Target, a bacterial ester cyclase (possibly one domain of it): MPEANEIVMRRFVEEVINEGHYSALPDLVHPNYVYRSPDQELRGADALKDLFTAYRAGLPDLKTSIDDLVVSGDKVVISITLTGTHEGDLMGIPATGKKLKIHGMVLSRFEEGKIIEEWEILDMLSMFQQLGVVSLPS
Starting binder, a nanobody: QVQLVESGGGLVQAGGSLRLSCAASGFTVSDAYSYWYRQAPGKEREWVAAIAAYSNYTEYADSVKGRFTISRDNAKNTVYLQMNSLKPEDTAVYYCYVVIKDTYWGQGTQVTVSA

Predicted starting complex, target first:
């Protein structure tokens, strides 16, 4: 049911990503879950928890908002805005105190009412520019 | 301005029933995914039920299936949670949570179930 997939996707963002309530993961994520981004592939809910734990270590006030959501068949696509303050180590970069606002897109595939596969692209170049560690040629 | 006001909480004996209301203003409830969450003392807030936007599709946490029913009344712009066969472990503050473009929480309403 497309509505069921949207209910689960919005629960995942609020409960797991925004609240850090990882006890919800077995209800939301399939046992065979795979996460993909351009630079990594992670398997299972435990690896996903480790990923978010690492992001929250760098951004203790991490928040993700869904700017738009499209449901079609077994897939949900979300356009997101991620915000946080860089107050800890983030990807090997010591805290800068800078505030971040990063856009991204996630394609999530559902099986048996749970998220089984995700492809995420975050605007990492913008993030590194905001942190002051990258400059683009003019 | 979006506002959500929960009501209908109170003290009830085990086996009893309550109906919680979430009265909305600033938007039309049929346009929104609406959720009930609850938080018992010393515990994380947990999901209870959801009703989809633009349809009457509903989902429930396993702990409340068959006992609780989420619904809405578009004429009153209100979301309901009918809670039957209440147990002491249902004791919590119950929150309305609404998704339109952004997310919104109500103030919460206390439900206490005595043995």
């Amino acid at each position: 049911m497309p509505e069921a997939n949207e209910i689960v996707m919005r629960r995942f963002v609020e409960e797991v990503i925004n609240e850090g309530h990882y006890s919800a993961l077995p209800d939301l994520v399939h046992p065979n879950y795979v996460y993909r981004s351009p630079d990594q592939e992670l398997r299972g809910a435990d690896a996903l928890k480790d990923l978010f734990t690492a992001y929250r270590a760098g951004l203790p006030d991490l928040k993700t908002s869904i700017d738009d959501l499209v449901v079609s068949g077994d897939k949900v696509v979300i356009s997101i805005t991620l915000t946080g303050t860089h107050e800890g180590d983030l990807m090997g970069i010591p805290a800068t105190g800078k505030k971040l606002k990063i856009h991204g897109m996630v394609l999530s595939r559902f099986e048996e009412g749970k998220i089984i596969e995700e492809w995420e692209i975050l605007d990492m170049l913008s993030m590194f520019q905001q942190l002051g560690v990258v400059s683009l040629p003019s | 301005q979006v506002q959500l006001v929960e009501s209908g909480g109170g003290l009830v004996q085990a086996g009893g029933s309550l109906r919680l209301s979430c009265a909305a203003s600033g938007f039309t409830v049929s346009d929104a995914y609406s959720y009930w969450y609850r938080q018992a003392p010393g515990k994380e807030r947990e999901w209870v039920a959801a009703i989809a936007a633009y349809s009457n599709y509903t989902e429930y946490a396993d702990s409340v299936k068959g006992r609780f029913t989420i619904s809405r009344d578009n004429a009153k712009n209100t979301v309901y949670l009918q809670m039957n066969s209440l147990k002491p472990e249902d004791t919590a503050v119950y929150y309305c949570y609404v998704v339109i473009k952004d997310t919104y929480w109500g103030q919460g309403t206390q439900v206490t179930v005595s043995a």

Residues are numbered straight along each chain, not by an antibody scheme. The site is mostly one face of a target helix, rich in charge: Glu3, Glu6, Arg10, Arg11, Glu14 and Glu15, with Ile7 as a greasy spot among them. Binder Tyr33 and Tyr35 (CDR1) and Ala50, Tyr57 and Glu59 (CDR2) gather around target Ile7. Tyr97 (CDR3) sits at Glu14, and Val99 (CDR3) lies against Arg10. On the framework, Tyr37 meets Glu15, and Glu44 reaches His21 and Ser23. Structures and outcomes alike are computed, judged at the modelled interface, not measured. Whether any of these designs really binds is unknown.

The first candidate carries two replacements, Tyr57 to Gly in CDR2 and Tyr97 to Val in CDR3. Tyr57 lies over target Met1, Glu3, Ala4 and Ile7; Tyr97 packs against Glu14 and hydrogen-bonds to it. On this prediction, the pair would make binding much weaker, so the starting design stays the best design so far. The model no longer settles on a credible placement for either residue. Losing two aromatic side chains at once probably costs a good deal of contact, though the shares can't be separated.

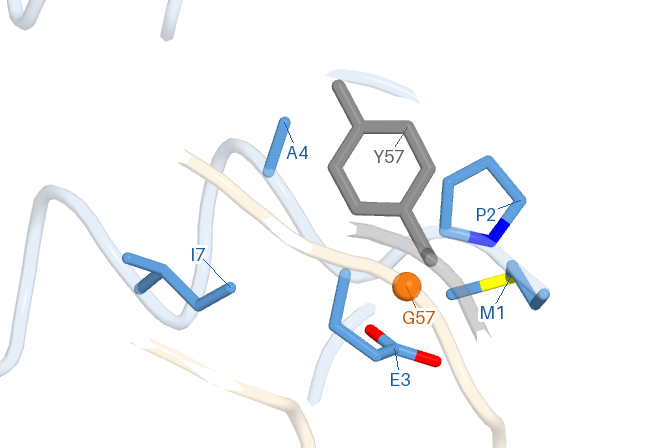
Tyr57 to Gly, with the old side chain in gray, the new residue in orange, and target Met1, Pro2, Glu3, Ala4 and Ile7 in blue. Dashes in these pictures mark polar contacts in a single prediction; the discussion ignores those that don't recur across predictions.

The next candidate changes Asn56 to Asp, in CDR2. Asn56 has no lasting contact with the target. So here's the deal with the Asn56 to Asp variant: it is predicted to bind about the same, and it is not carried forward. Asp56 makes no steady contact either, so the new charge likely has little to act on.

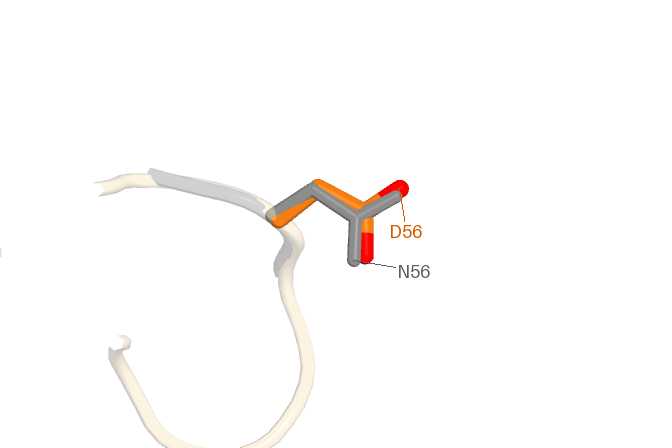
Close-up of Asn56 to Asp, with no target residue near enough to be drawn.

Now Tyr35 to Arg (CDR1) and Ala50 to Asp (CDR2) go in together. The Tyr35 side chain hydrogen-bonds to the backbone of target Ile7 and packs on Ile7 and Arg11; Ala50 rests on Ile7. Effect on affinity, Tyr35 to Arg with Ala50 to Asp: strongly detrimental, as predicted. The best design so far is unchanged. No trustworthy pose emerges. Putting charged groups beside greasy Ile7 is a plausible reason, but the pair doesn't show which replacement matters more.

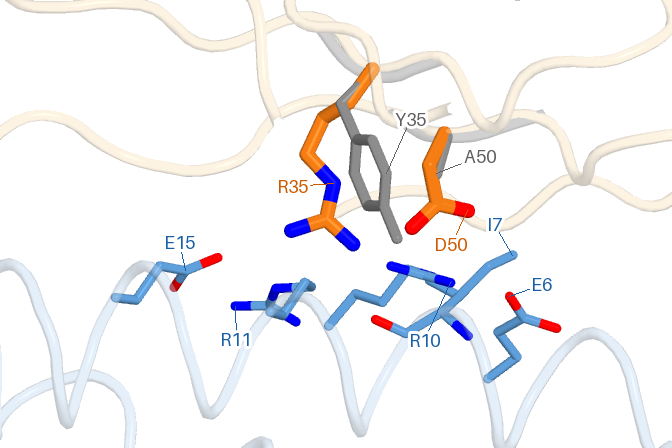
Tyr35 to Arg and Ala50 to Asp, laid onto the earlier design's pose, with target Glu6, Ile7, Arg10, Arg11 and Glu15.

Another double candidate follows: Ala52 to His in CDR2 and Tyr97 to Arg in CDR3. Ala52 packs on target Glu3, while Tyr97 packs on and hydrogen-bonds to Glu14. There is reason to expect, from the model, that this pair makes binding much weaker; the best design so far stands. Neither new side chain is placed reliably. Arg97 could in principle pair with acidic Glu14, so charge alone doesn't account for the result, and the contacts leave it unexplained.

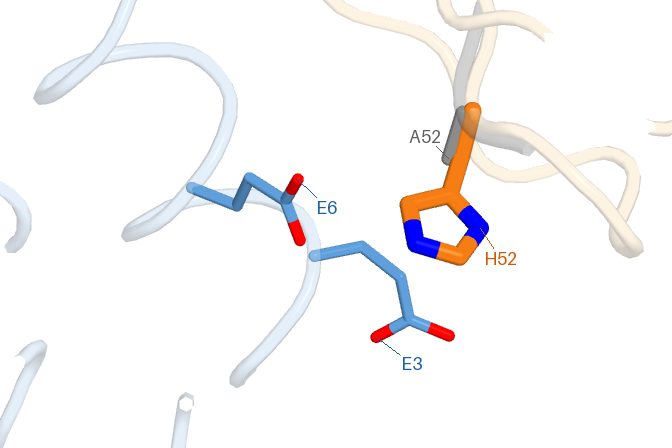
Ala52 to His, laid onto the earlier design's pose, with target Glu3 and Glu6.

Here the replacement is Tyr33 to Asn, in CDR1. Tyr33 hydrogen-bonds to target Glu6 and packs on Glu6 and Ile7. Swap in Asn33 and the binder ends up, by prediction, a weaker binder, so Tyr33 is kept. Asn33 still hydrogen-bonds to Glu6 but loses the packing. Tyr35's bond to the Ile7 backbone and Glu59's contact with Ile7 go too. The smaller side chain, with no ring, probably covers this patch less well.

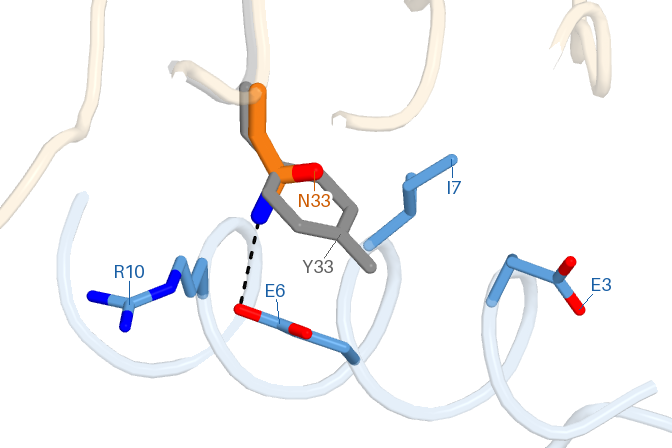
Tyr33 to Asn beside target Glu3, Glu6, Ile7 and Arg10.

Ala50 to Met is tested alone. Ala50, in CDR2, sits against target Ile7. On this prediction, Ala50 to Met would make binding much weaker, and Ala50 remains. The model finds no dependable pose. Met is greasy enough for Ile7, so bulk is the likelier problem: a long side chain may not fit where a small one does.

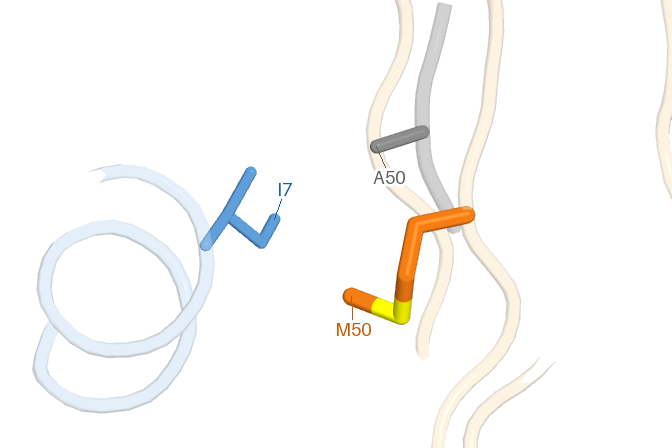
Ala50 to Met beside target Ile7.

The next candidate combines Tyr57 to Val (CDR2) with Lys101 to Val (CDR3). Tyr57 covers target Met1, Glu3, Ala4 and Ile7; Lys101 only grazes Ile66. So here's the deal with the Tyr57 to Val and Lys101 to Val variant: it is predicted to bind the target much worse, and neither replacement is carried forward. Both positions lose a reliable placement. Val57 offers less surface than Tyr and no ring, which may contribute, but the effects stay entangled.

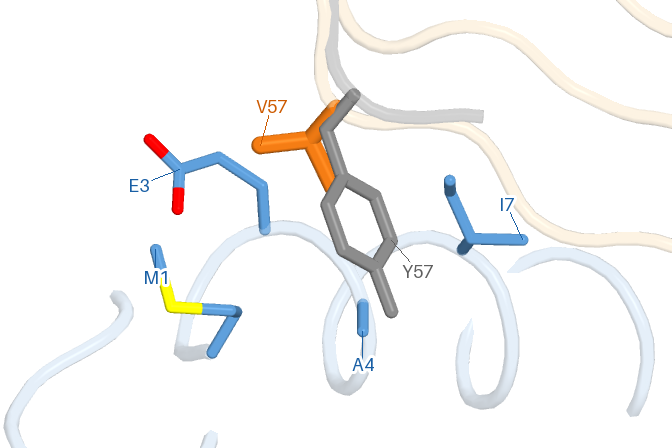
Tyr57 to Val beside target Met1, Glu3, Ala4 and Ile7.

Tyr57 to Arg comes by itself, at the same spot over Met1, Glu3, Ala4 and Ile7. Effect on affinity, Tyr57 to Arg: detrimental, as predicted. Tyr57 stays in the best design so far. Arg57 isn't confidently placed. With acidic Glu3 nearby, a positive charge might look welcome, so the contacts don't explain the loss; the missing aromatic ring is one possibility.

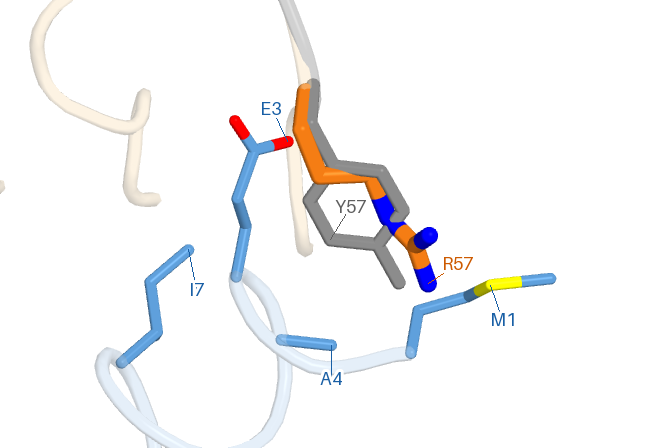
Tyr57 to Arg beside target Met1, Glu3, Ala4 and Ile7.

Thr103 to Ser is a small trim in CDR3, at a residue with no steady target contact. There is reason to expect, on the computed ranking, that Thr103 to Ser makes binding stronger. Ser103 joins the best design so far. It makes no steady contact of its own here, so the modelled interface doesn't say why it helps.

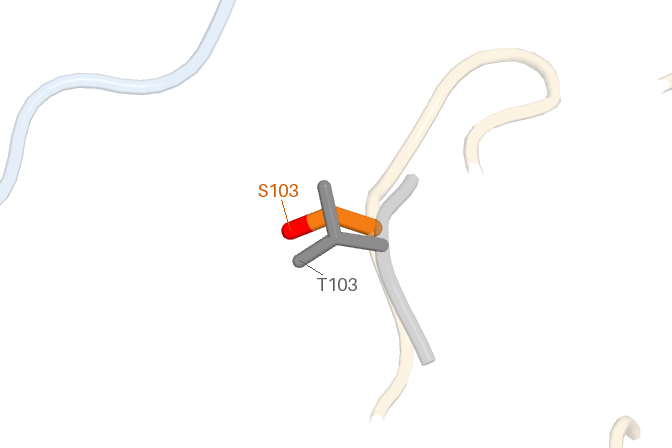
Close-up of Thr103 to Ser, with no target residue near enough to be drawn.

With Ser103 in place, Tyr97 to Glu returns to CDR3, where Tyr97 packs on and hydrogen-bonds to target Glu14. Swap in Glu97 and the binder ends up, by prediction, a much weaker binder; Tyr97 is retained. Glu97 lies close to Glu14, and Tyr35 loses its bond to the Ile7 backbone. Repulsion between like charges is the likely trouble.

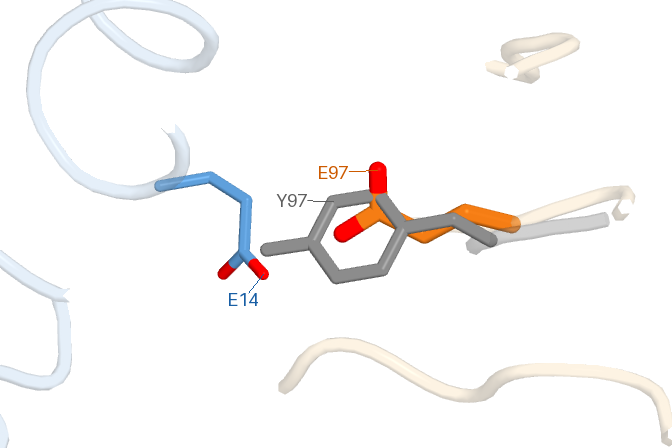
Tyr97 to Glu beside target Glu14.

Two CDR2 replacements come next, Tyr54 to Gly and Tyr57 to His. Tyr54 has no steady contact, while Tyr57 covers Met1, Glu3, Ala4 and Ile7. On this prediction, the pair would make binding stronger, and both enter the best design so far. His57 keeps its packing on Met1, Glu3 and Ala4 but not on Ile7, and binder Arg45 gains a salt bridge with target Glu19. That pairing of opposite charges may help, though the credit can't be divided between the two replacements.

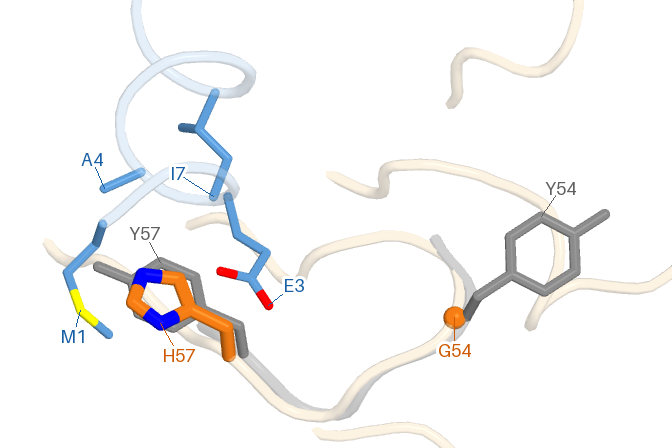
Tyr57 to His and Tyr54 to Gly, with target Met1, Glu3, Ala4 and Ile7.

Tyr97 to Asp puts a shorter acid at the Glu14 contact, again in place of a ring that packs and hydrogen-bonds. So here's the deal with the Tyr97 to Asp variant: it is predicted to bind the target worse, and Tyr97 stays. Asp97 holds no steady contact. Elsewhere, Lys101 packs on target Asp67 and Asp102 hydrogen-bonds to Ser65, but these gains evidently don't make up for what is probably a loss of aromatic contact at Glu14.

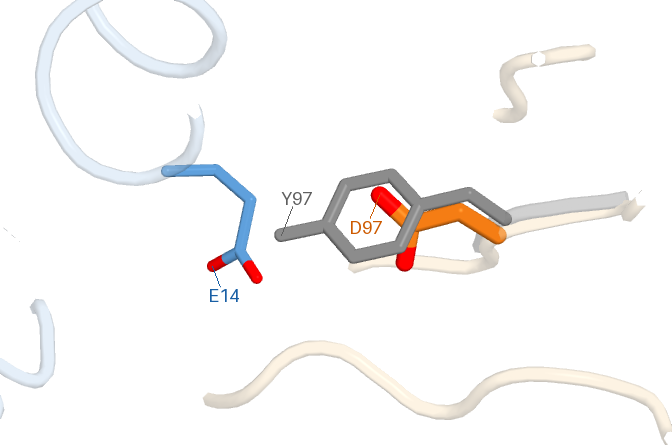
Tyr97 to Asp beside target Glu14.

Val99 to Asp changes the CDR3 residue that packs on target Arg10. Effect on affinity, Val99 to Asp: strongly beneficial, as predicted. Asp99 becomes part of the best design so far. It forms a salt bridge with Arg10, and Ser103 now hydrogen-bonds to Glu14. An acid facing a basic residue is the likely source of the gain, where Val could offer only greasy contact.

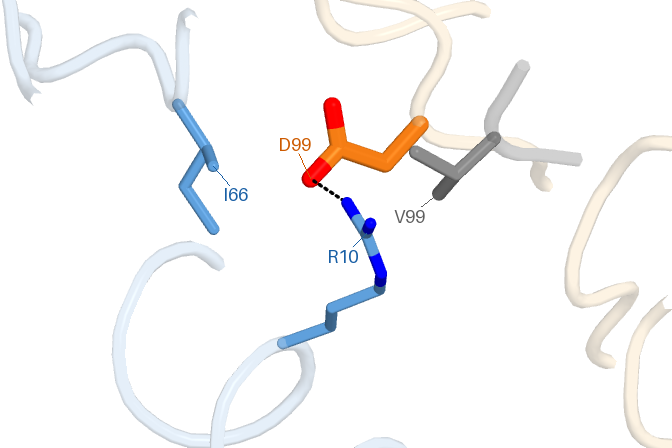
Val99 to Asp beside target Arg10 and Ile66.

This candidate pairs Tyr33 to Lys (CDR1) with His57 to Ile (CDR2). Tyr33 now packs on Glu3, Glu6, Ile7 and Arg10 and hydrogen-bonds to Glu6; His57 packs on Glu3 and Ala4. There is reason to expect, from the model, that the pair makes binding much weaker, so Tyr33 and His57 remain. No convincing pose is found. Both replacements remove an aromatic ring, a plausible shared cause, but their effects aren't isolated.

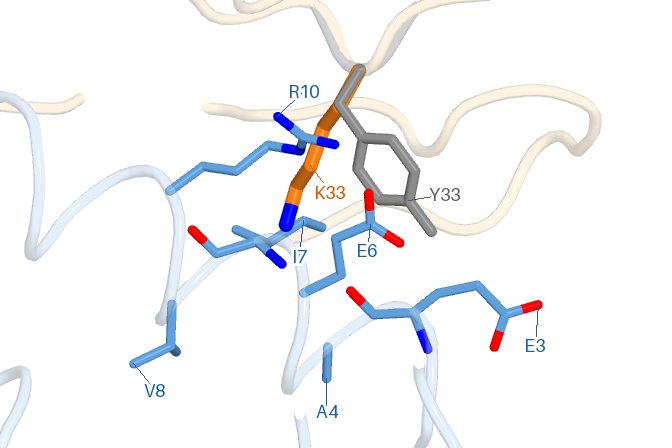
Tyr33 to Lys, laid onto the earlier design's pose, with target Glu3, Ala4, Glu6, Ile7, Val8 and Arg10.

Asp102 to Ile replaces a CDR3 acid that forms a salt bridge with target Lys63. Swap in Ile102 and the binder ends up, by prediction, a weaker binder; Asp102 stays. Ile102 makes only slight contact with Ser65. It has no charge to offer Lys63, which likely accounts for the loss.

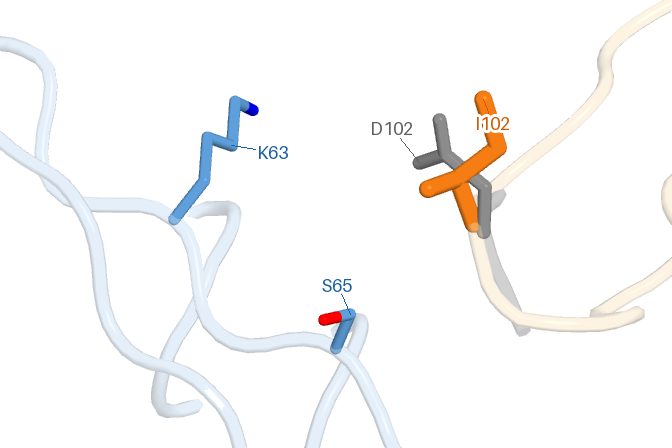
Asp102 to Ile beside target Lys63 and Ser65.

Asp99 to Gln tests the salt bridge with target Arg10. On this prediction, Asp99 to Gln would make binding much weaker, and Asp99 is kept. Gln99 still hydrogen-bonds to Arg10 and packs on it, and Tyr97 regains a hydrogen bond to Glu14. What goes missing is the negative charge, the likeliest reason, though the contacts that remain make so large a drop hard to explain fully.

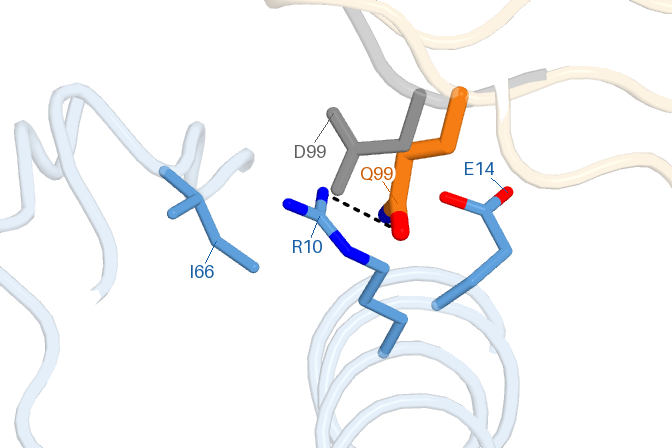
Asp99 to Gln beside target Arg10, Glu14 and Ile66.

The overall best is therefore the design with Gly54, His57, Asp99 and Ser103, predicted to bind far more strongly than the start: QVQLVESGGGLVQAGGSLRLSCAASGFTVSDAYSYWYRQAPGKEREWVAAIAAGSNHTEYADSVKGRFTISRDNAKNTVYLQMNSLKPEDTAVYYCYVDIKDSYWGQGTQVTVSA

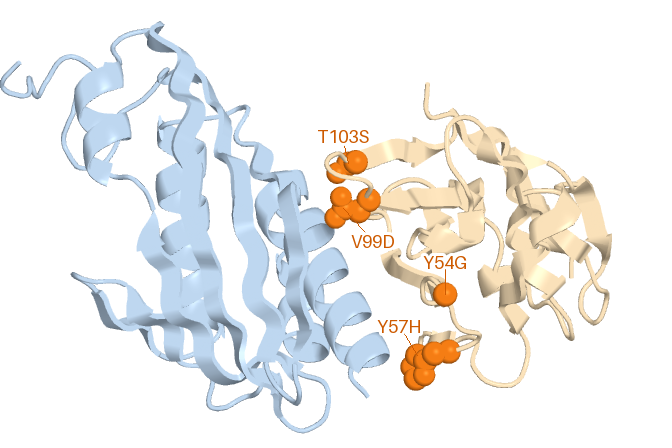
The whole final complex, with the target in pale blue, the binder in pale orange, and the side chains that differ from the start as orange spheres.

What the predictions favor is a binder that matches this helix charge for charge and keeps its aromatic rings. Position 99 wants an acid for target Arg10; neither Val nor Gln does as well. Asp102 suits Lys63, and Arg45 pairs with Glu19. Position 97 favors Tyr against Glu14: acids there fare worse, and Val and Arg fail too, though only in company with other replacements. Position 33 also favors Tyr, since Asn alone weakens the prediction. Position 57 seems to want a ring, Tyr or His; Arg alone is worse, while Gly, Val and Ile fail only in pairs. Position 50, against Ile7, should stay small: Met is poorly tolerated, and Asp fails alongside a change at Tyr35. Ser103 is favored over Thr, and in the final model it hydrogen-bonds to Glu14 and Lys63, though its first gain came without a visible contact. The things to avoid are acids next to Glu14, bulk over Ile7, and uncharged side chains where Arg10 or Lys63 needs an acidic partner.